# Editing a nanobody against a bacterial CDGSH iron-sulfur domain protein

The starting design is a 117-residue nanobody whose three binding loops (CDRs) all touch the target, a bacterial CDGSH iron-sulfur domain-containing protein. Every structure and outcome here is computed, and none is measured.

Target: MPTTRITVQNNGSLRVEGDFEIADAEGRVFGLAGRTRVTLCRCGQSKDKPFCDSAHKTCGFDSVVIARDLPPPAPKPAPPVASPPVAPPTA

Starting nanobody: DVQLVESGGGVVQPGGSLRLSCVASGYTDSDYNMGWYRQAPGKEREKVAHIGAYGSIDYADSAKGRFTISRDESKNTVYLQMNSLRPEDTAAYYCRADDDDYEKSYWGQGTLVTVSS

Structure prediction before any mutation:
């Protein structure tokens, strides 16, 4: 069983359940007041982002999602290898 | 199965005040987004005030500065304090609850507010 599940609700929010943190862009963590479940905005119209405030029910949000496999991630370039200094050629 | 029961409506003179209550009953482990709506005769129902499950508050322009939405979690009750009432505030007022965890919505039966001399 996953520690955290995110369920994409048709025409609605992301329901997040389990053991998780939500942090802002500076890494500060939201206080959840003991919640193990929250809903996050998908429609973009919430006045309490990132949290859902039911705006999707009045804005005509239309999104039905069926799970699929994502493609593999892009290969990462190898990190640069630190080289020891090369002795200059003996001329 | 959540039920919403509004109360506190009545007849009041212009400039007066009323406090509406909406008591929610029924089992749930969900947080609810709550709102007050009103419908005057011959008009469409319109949002008046909204209080989100996580603390946001929003008012229609017609309510700003005069109405205050609040909730008492210990009583499962949402309030609308209406001050400086005007004849155009005359309407049936309805409570609405939205459960975004399970995509359910609930309406109360309404309470009538009449503002007249």
């Amino acid at each position: 069983m996953p520690t955290t599940r995110i369920t994409v609700q048709n025409n609605g929010s992301l329901r997040v359940e389990g053991d998780f943190e939500i942090a802002d862009a500076e890494g500060r963590v939201f206080g959840l007041a003991g919640r193990t479940r929250v809903t996050l905005c998908r429609c973009g119209q919430s006045k309490d982002k990132p949290f859902c405030d039911s705006a999707h029910k009045t804005c005509g949000f239309d999104s039905v999602v069926i799970a699929r496999d994502l493609p593999p991630p892009a290969p990462k370039p190898a990190p640069p290898v630190a080289s020891p200094p090369v002795a200059p050629p003996t001329a | 199965d959540v039920q919403l029961v509004e109360s506190g409506g009545g007849v009041v003179q212009p400039g007066g005040s009323l406090r509406l209550s909406c008591v929610a009953s029924g089992y749930t482990d969900s947080d609810y987004n709550m709102g007050w709506y009103r419908q005057a005769p011959g008009k469409e129902r319109e949002k008046v005030a909204h209080i989100g499950a996580y603390g946001s508050i929003d008012y229609a322009d017609s309510a700003k500065g005069r109405f205050t939405i609040s909730r008492d979690e210990s009583k499962n009750t949402v309030y609308l304090q209406m001050n400086s009432l005007r004849p155009e505030d005359t309407a049936a007022y309805y409570c609405r609850a939205d459960d975004d965890d399970y995509e359910k919505s609930y309406w109360g039966q309404g309470t009538l507010v009449t503002v007249s001399s």

Numbering runs sequentially along each chain, without an antibody scheme. CDR1 forms salt bridges with target Arg35 and Arg37, and CDR2 lies against target Lys47, Asp48 and Phe51. The acidic CDR3 reaches from target Arg15 and Arg37 to the short helix bearing His56 and Lys57. Each variant is compared with the parent, the best design so far.

## Gly55His

Problem: Binder Gly55, in CDR2, has no lasting target contact. What does histidine do here?

Solution: Predicted affinity is essentially unchanged. His55 finds no steady partner either, which probably explains the indifference.

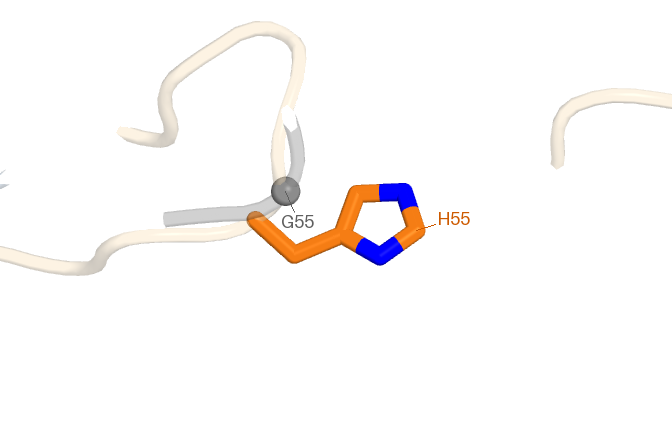
Gly55His, with no target residue near enough to draw; close-ups show old side chains in gray, new ones in orange and target residues in blue. Each close-up shows one of several predicted models, with close polar atoms joined by dashes; the description keeps to bonds found in a majority of the models.

## Ser105Glu

Problem: Ser105, in the binder's CDR3, hydrogen-bonds to target Lys57. How does glutamate compare?

Solution: The predicted effect is negative, and the parent stays. Glutamate could in principle pair with lysine, but no reliable binding arrangement emerges, so contacts cannot explain the loss.

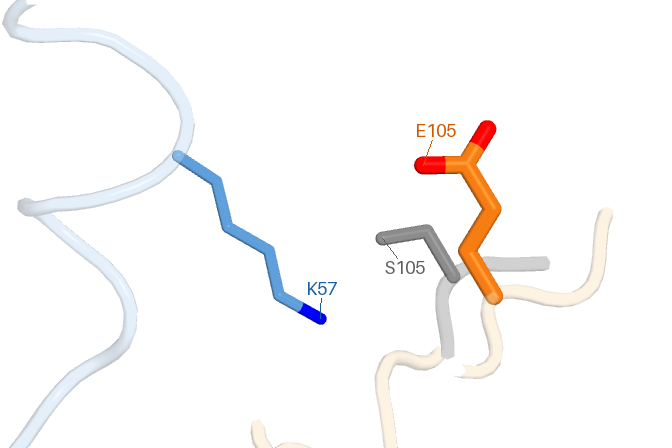
Ser105Glu beside target Lys57.

## Asp101Trp

Problem: Binder Asp101, in CDR3, forms a salt bridge with target Arg37 and a backbone hydrogen bond to Arg15. What happens with tryptophan?

Solution: Predicted affinity increases, and this variant becomes the parent. Trp101 lies across target Arg15, Val16, Glu17, Arg37, Val38 and Thr39. Covering these strands with a broad ring is probably worth more than one exposed ion pair.

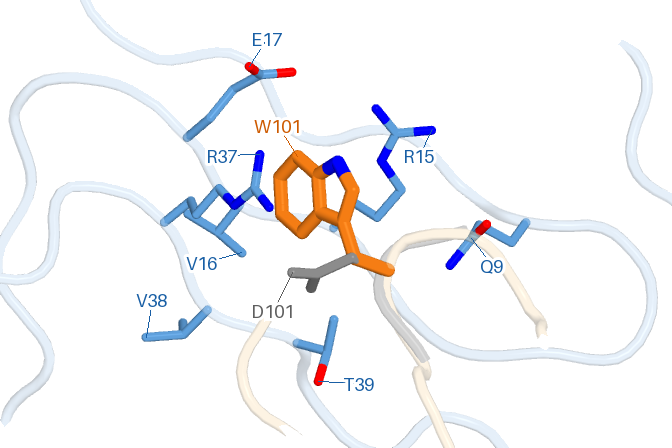
Asp101Trp with target Arg15 to Glu17 and Arg37 to Thr39.

## Asn33His and Asp58Tyr

Problem: Binder Asn33, in CDR1, touches target Asp53 and hydrogen-bonds to Ser54, while binder Asp58, in CDR2, forms a salt bridge with target Lys47. What do histidine and tyrosine bring?

Solution: The pair is predicted to improve binding, and both edits are kept. His33 rests on target Asp53 and Ser54, and Tyr58 on Lys47. Binder His50 gains a hydrogen bond to the target's Asp53 backbone. The rings may fit this loop better, though this variant cannot divide the credit.

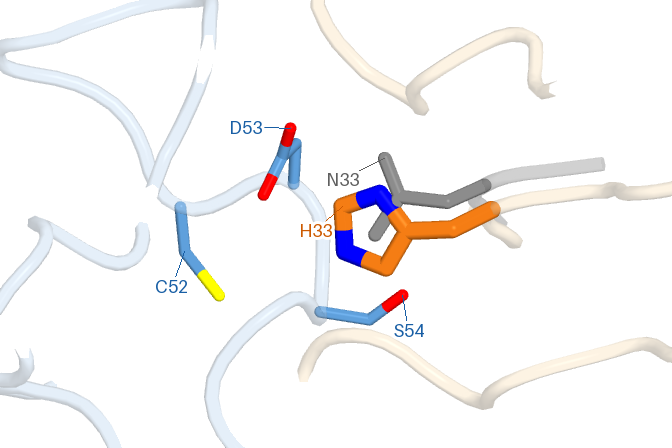
Asn33His beside target Cys52, Asp53 and Ser54.

## Asp29Tyr and Tyr54Phe

Problem: Binder Asp29, in CDR1, forms a salt bridge with target Arg37. Binder Tyr54, in CDR2, contacts target Arg35, Val38 and Phe51 and hydrogen-bonds to the Thr39 backbone. What follows from tyrosine at 29 and phenylalanine at 54?

Solution: The predicted effect is neutral, so neither is kept. Tyr29 only grazes Arg37, while Phe54 retains Arg35 and Phe51. The lost polar bonds seem dispensable, unless new contacts elsewhere compensate.

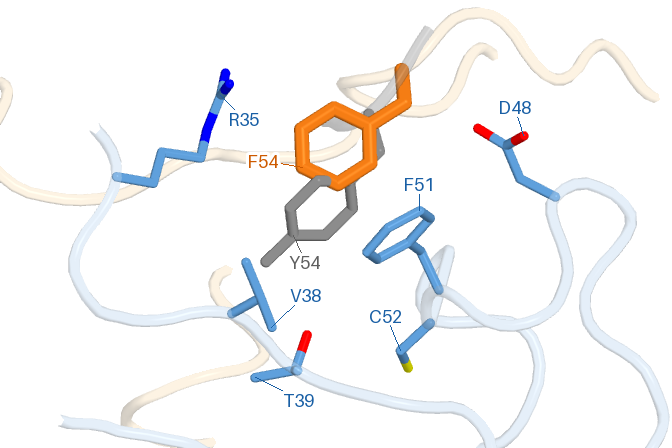
Tyr54Phe among target Arg35, Val38, Thr39 and Phe51.

## Asp29Tyr and Ser56Lys

Problem: Binder Asp29 pairs with target Arg37, and binder Ser56, in CDR2, touches target Asp48. How do tyrosine and lysine, respectively, fare?

Solution: Predicted affinity holds level, and the parent remains. Tyr29 makes no lasting contact, again suggesting that this salt bridge matters little. Lys56 touches Asp48 without forming an ion pair.

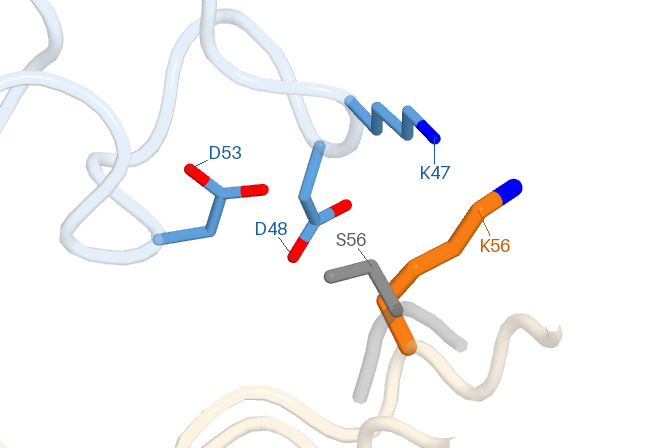
Ser56Lys near target Lys47, Asp48 and Asp53.

## His33Tyr

Problem: Binder His33 sits against target Asp53 and Ser54. What does tyrosine change?

Solution: Predicted affinity decreases sharply, and His33 stays. Tyr33 reaches target Asp48, Cys52 and Asp53 but leaves Ser54, and binder His50 loses its hydrogen bond. The longer side chain probably disturbs the fit around it.

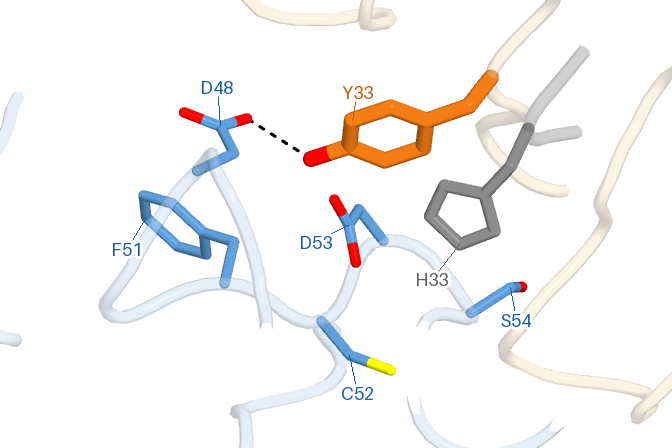
His33Tyr with target Asp48 and Phe51 to Ser54.

## His33Tyr and Trp101Asp

Problem: Binder His33 contacts target Asp53 and Ser54, and binder Trp101 covers the strands around target Arg15 and Arg37. What if they become tyrosine and aspartate?

Solution: The predicted effect is strongly negative, and both edits are dropped. The complex cannot be modelled with confidence. His33Tyr is damaging alone, so the share due to Trp101Asp is unclear.

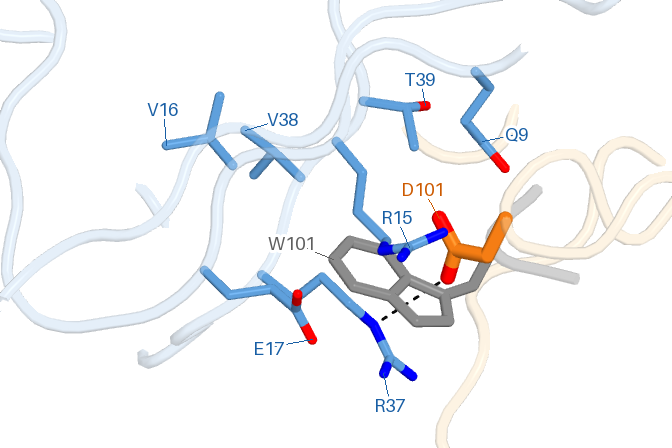
Trp101Asp facing target Arg15 to Glu17 and Arg37 to Thr39.

## Glu103Asp

Problem: Binder Glu103, in CDR3, hydrogen-bonds to target Ser13 and His56 and holds Lys57 through a salt bridge and a backbone hydrogen bond. What does a shorter acid do?

Solution: This edit is predicted to improve binding and joins the parent. Asp103 keeps the bonds to His56 and Lys57, gives up Ser13 and touches target Gln9. A less flexible side chain may hold the helix at lower entropic cost.

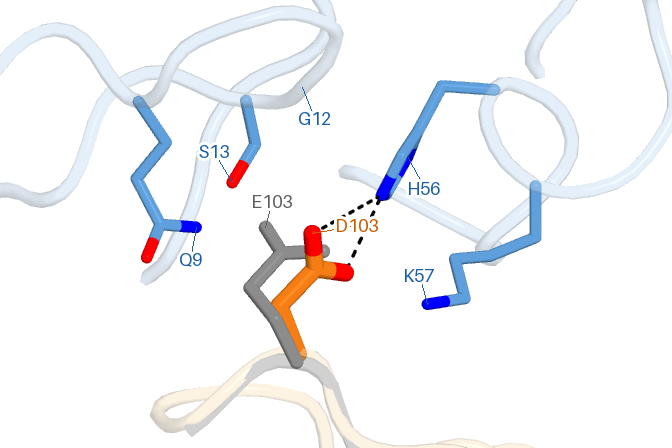
Glu103Asp with target Gln9, Ser13, His56 and Lys57.

## Ser30Thr and Gly55Arg

Problem: Binder Ser30, in CDR1, only brushes target Arg37, as binder Gly55 does target Asp48. What comes of threonine at 30 and arginine at 55?

Solution: Predicted affinity hardly moves, and neither edit is retained. Thr30 remains marginal and Arg55 has no steady partner, so both probably sit too far out to contribute.

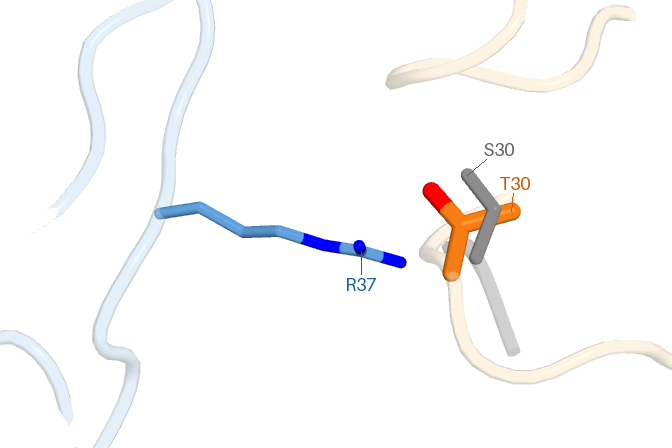
Ser30Thr near target Arg37.

## Arg96Tyr

Problem: Binder Arg96, at the base of CDR3, lightly touches target Lys57 and Thr58. How does tyrosine behave there?

Solution: The predicted effect is negligible, leaving the parent in place. Tyr96 makes no persistent target contact, so the ring apparently has nothing to cover.

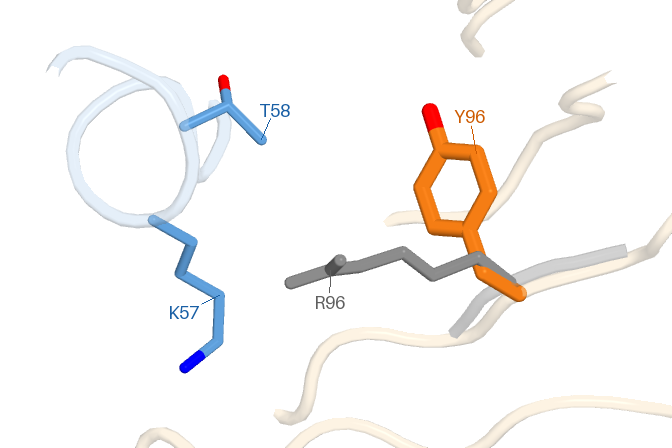
Arg96Tyr near target Lys57 and Thr58.

## His50Tyr and Tyr54Ile

Problem: In the binder's CDR2, His50 hydrogen-bonds to the target's Asp53 backbone, and Tyr54 contacts target Arg35, Val38, Thr39 and Phe51. What happens with tyrosine at 50 and isoleucine at 54?

Solution: The pair is predicted to impair binding severely and is discarded. Tyr50 merely skims Asp53 and Ser54, while Ile54 touches only Asp48 and Phe51. The lost hydrogen bonds, the lost ring at 54, or both may be responsible.

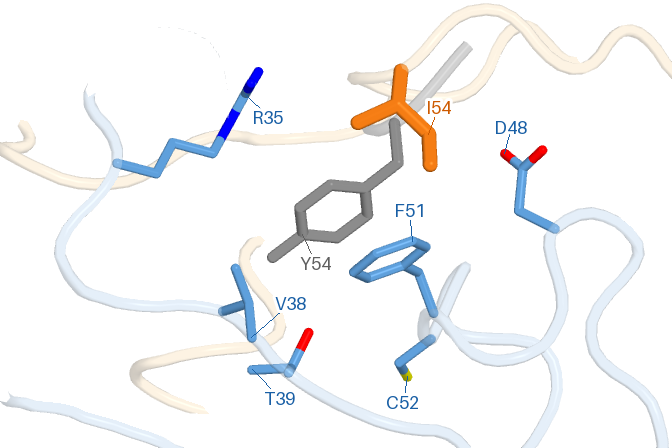
Tyr54Ile with target Arg35, Val38, Thr39, Asp48 and Phe51.

## Asp31Tyr and Asp100Tyr

Problem: Binder Asp31, in CDR1, forms a salt bridge with target Arg35, and binder Asp100, in CDR3, hydrogen-bonds to target Thr39. What do two tyrosines do?

Solution: Predicted affinity decreases greatly, so both aspartates stay. No trustworthy placement of the binder is found. Crowding or lost charge could be the cause, and neither edit can be singled out.

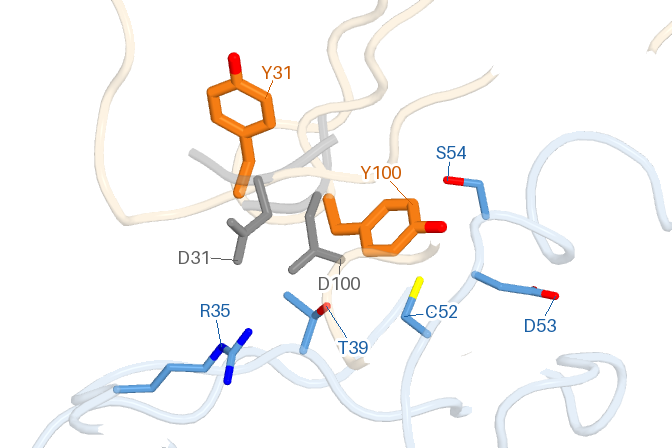
Asp31Tyr and Asp100Tyr with target Arg35, Thr39 and Cys52 to Ser54.

## His33Ser and Trp101Asp

Problem: Binder His33 rests on target Asp53 and Ser54, and binder Trp101 spans the target's strands. How do serine and aspartate compare?

Solution: The predicted effect is strongly negative, and the parent stands. Ser33 hydrogen-bonds to the target's Asp53 backbone, and Asp101 regains its salt bridge with Arg37. These bonds apparently cannot replace the surface the two rings covered.

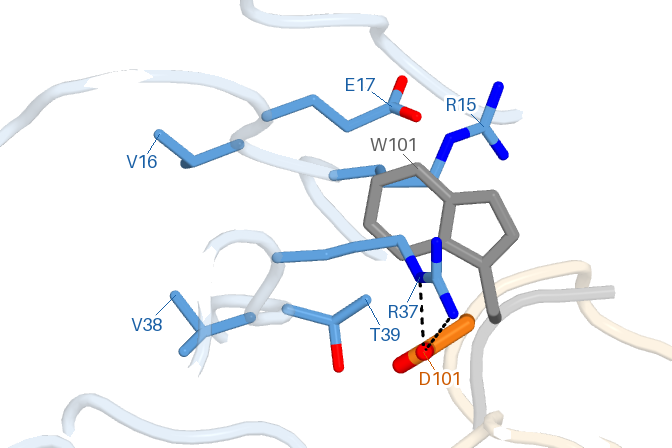
Trp101Asp against target Arg15 to Glu17 and Arg37 to Thr39.

## Ser30Gly and Ser56Val

Problem: Binder Ser30 grazes target Arg37, and binder Ser56 touches target Asp48. What results from glycine at 30 and valine at 56?

Solution: Predicted affinity increases, and both edits carry forward. Val56 contacts target Lys47 as well as Asp48. Gly30 stays peripheral, and binder Asp29 loses its bonds to Arg37. Valine may suit the lysine's hydrocarbon stem, but glycine's flexibility could also contribute.

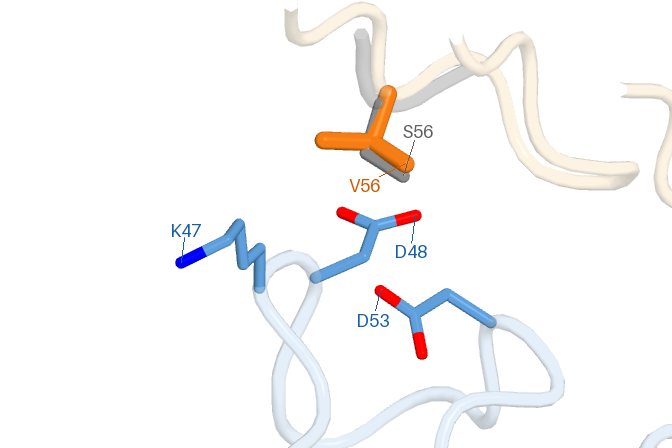
Ser56Val with target Lys47, Asp48 and Asp53.

## Tyr58Asp

Problem: Binder Tyr58 lies against target Lys47. What does restoring the original aspartate do?

Solution: It is predicted to impair binding substantially, so Tyr58 stays. Asp58 touches Lys47 without recovering the salt bridge, and several contacts shift elsewhere. This suggests that a ring suits this lysine better than an opposite charge does.

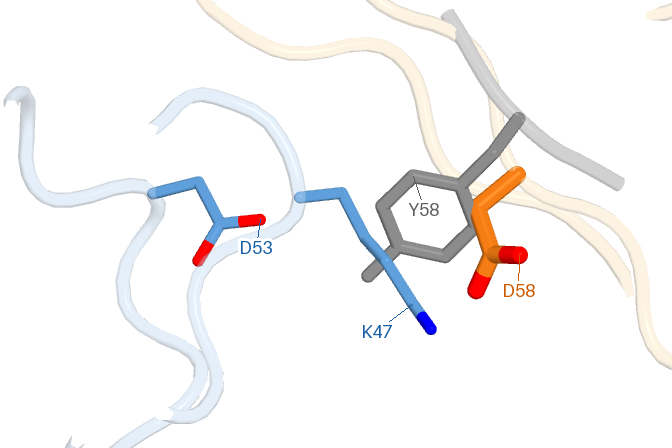
Tyr58Asp beside target Lys47 and Asp53.

## His50Thr

Problem: Binder His50 hydrogen-bonds to the backbone of target Asp53. How does threonine fare?

Solution: Predicted affinity decreases steeply, and His50 is retained. Thr50 has no steady target contact, and binder Ala53 and Tyr54 lose hydrogen bonds too. Threonine is probably too short to anchor CDR2.

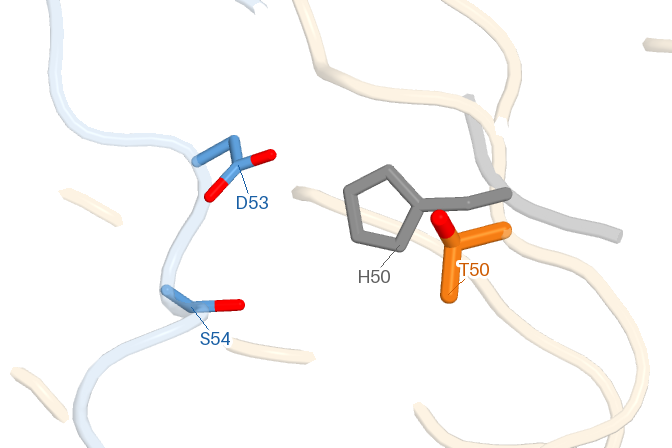
His50Thr near target Asp53 and Ser54.

## What the target wants

The best design carries Ser30Gly, Asn33His, Ser56Val, Asp58Tyr, Asp101Trp and Glu103Asp. Its interface is confidently modelled, and its predicted binding is far better than the starting design's.

Final nanobody: DVQLVESGGGVVQPGGSLRLSCVASGYTDGDYHMGWYRQAPGKEREKVAHIGAYGVIYYADSAKGRFTISRDESKNTVYLQMNSLRPEDTAAYYCRADDDWYDKSYWGQGTLVTVSS

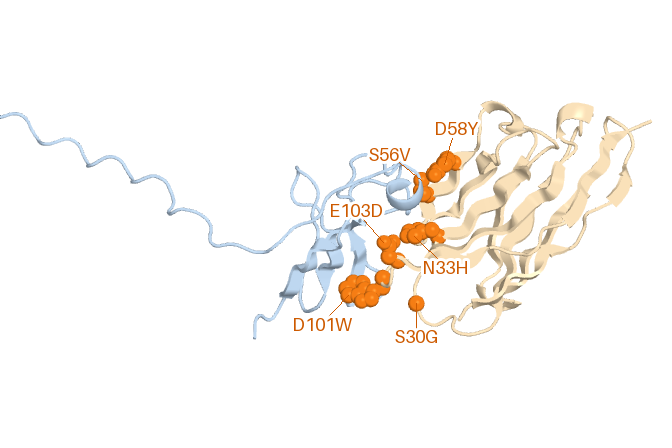
The final complex, with the target pale blue, the binder pale orange and side chains that differ from the start as orange spheres.

The predictions favor aromatic cover at two places where the binder starts with salt bridges: Trp101 across the target's Arg15 and Arg37 strands, and Tyr58 against target Lys47. They favor histidines at binder positions 33 and 50, facing the target's Asp53 loop, and a short acid at 103 for target His56 and Lys57.

Evidence from paired edits is less certain, but supports valine at binder position 56 with glycine at 30, an aromatic ring at 54 against target Arg35 and Phe51, and keeping Asp31 and Asp100.

The predictions argue against tyrosine at binder position 33, threonine at 50, aspartate at 58 or 101, and glutamate at 105. The edits tried at peripheral positions 29, 55 and 96 bring no predicted gain.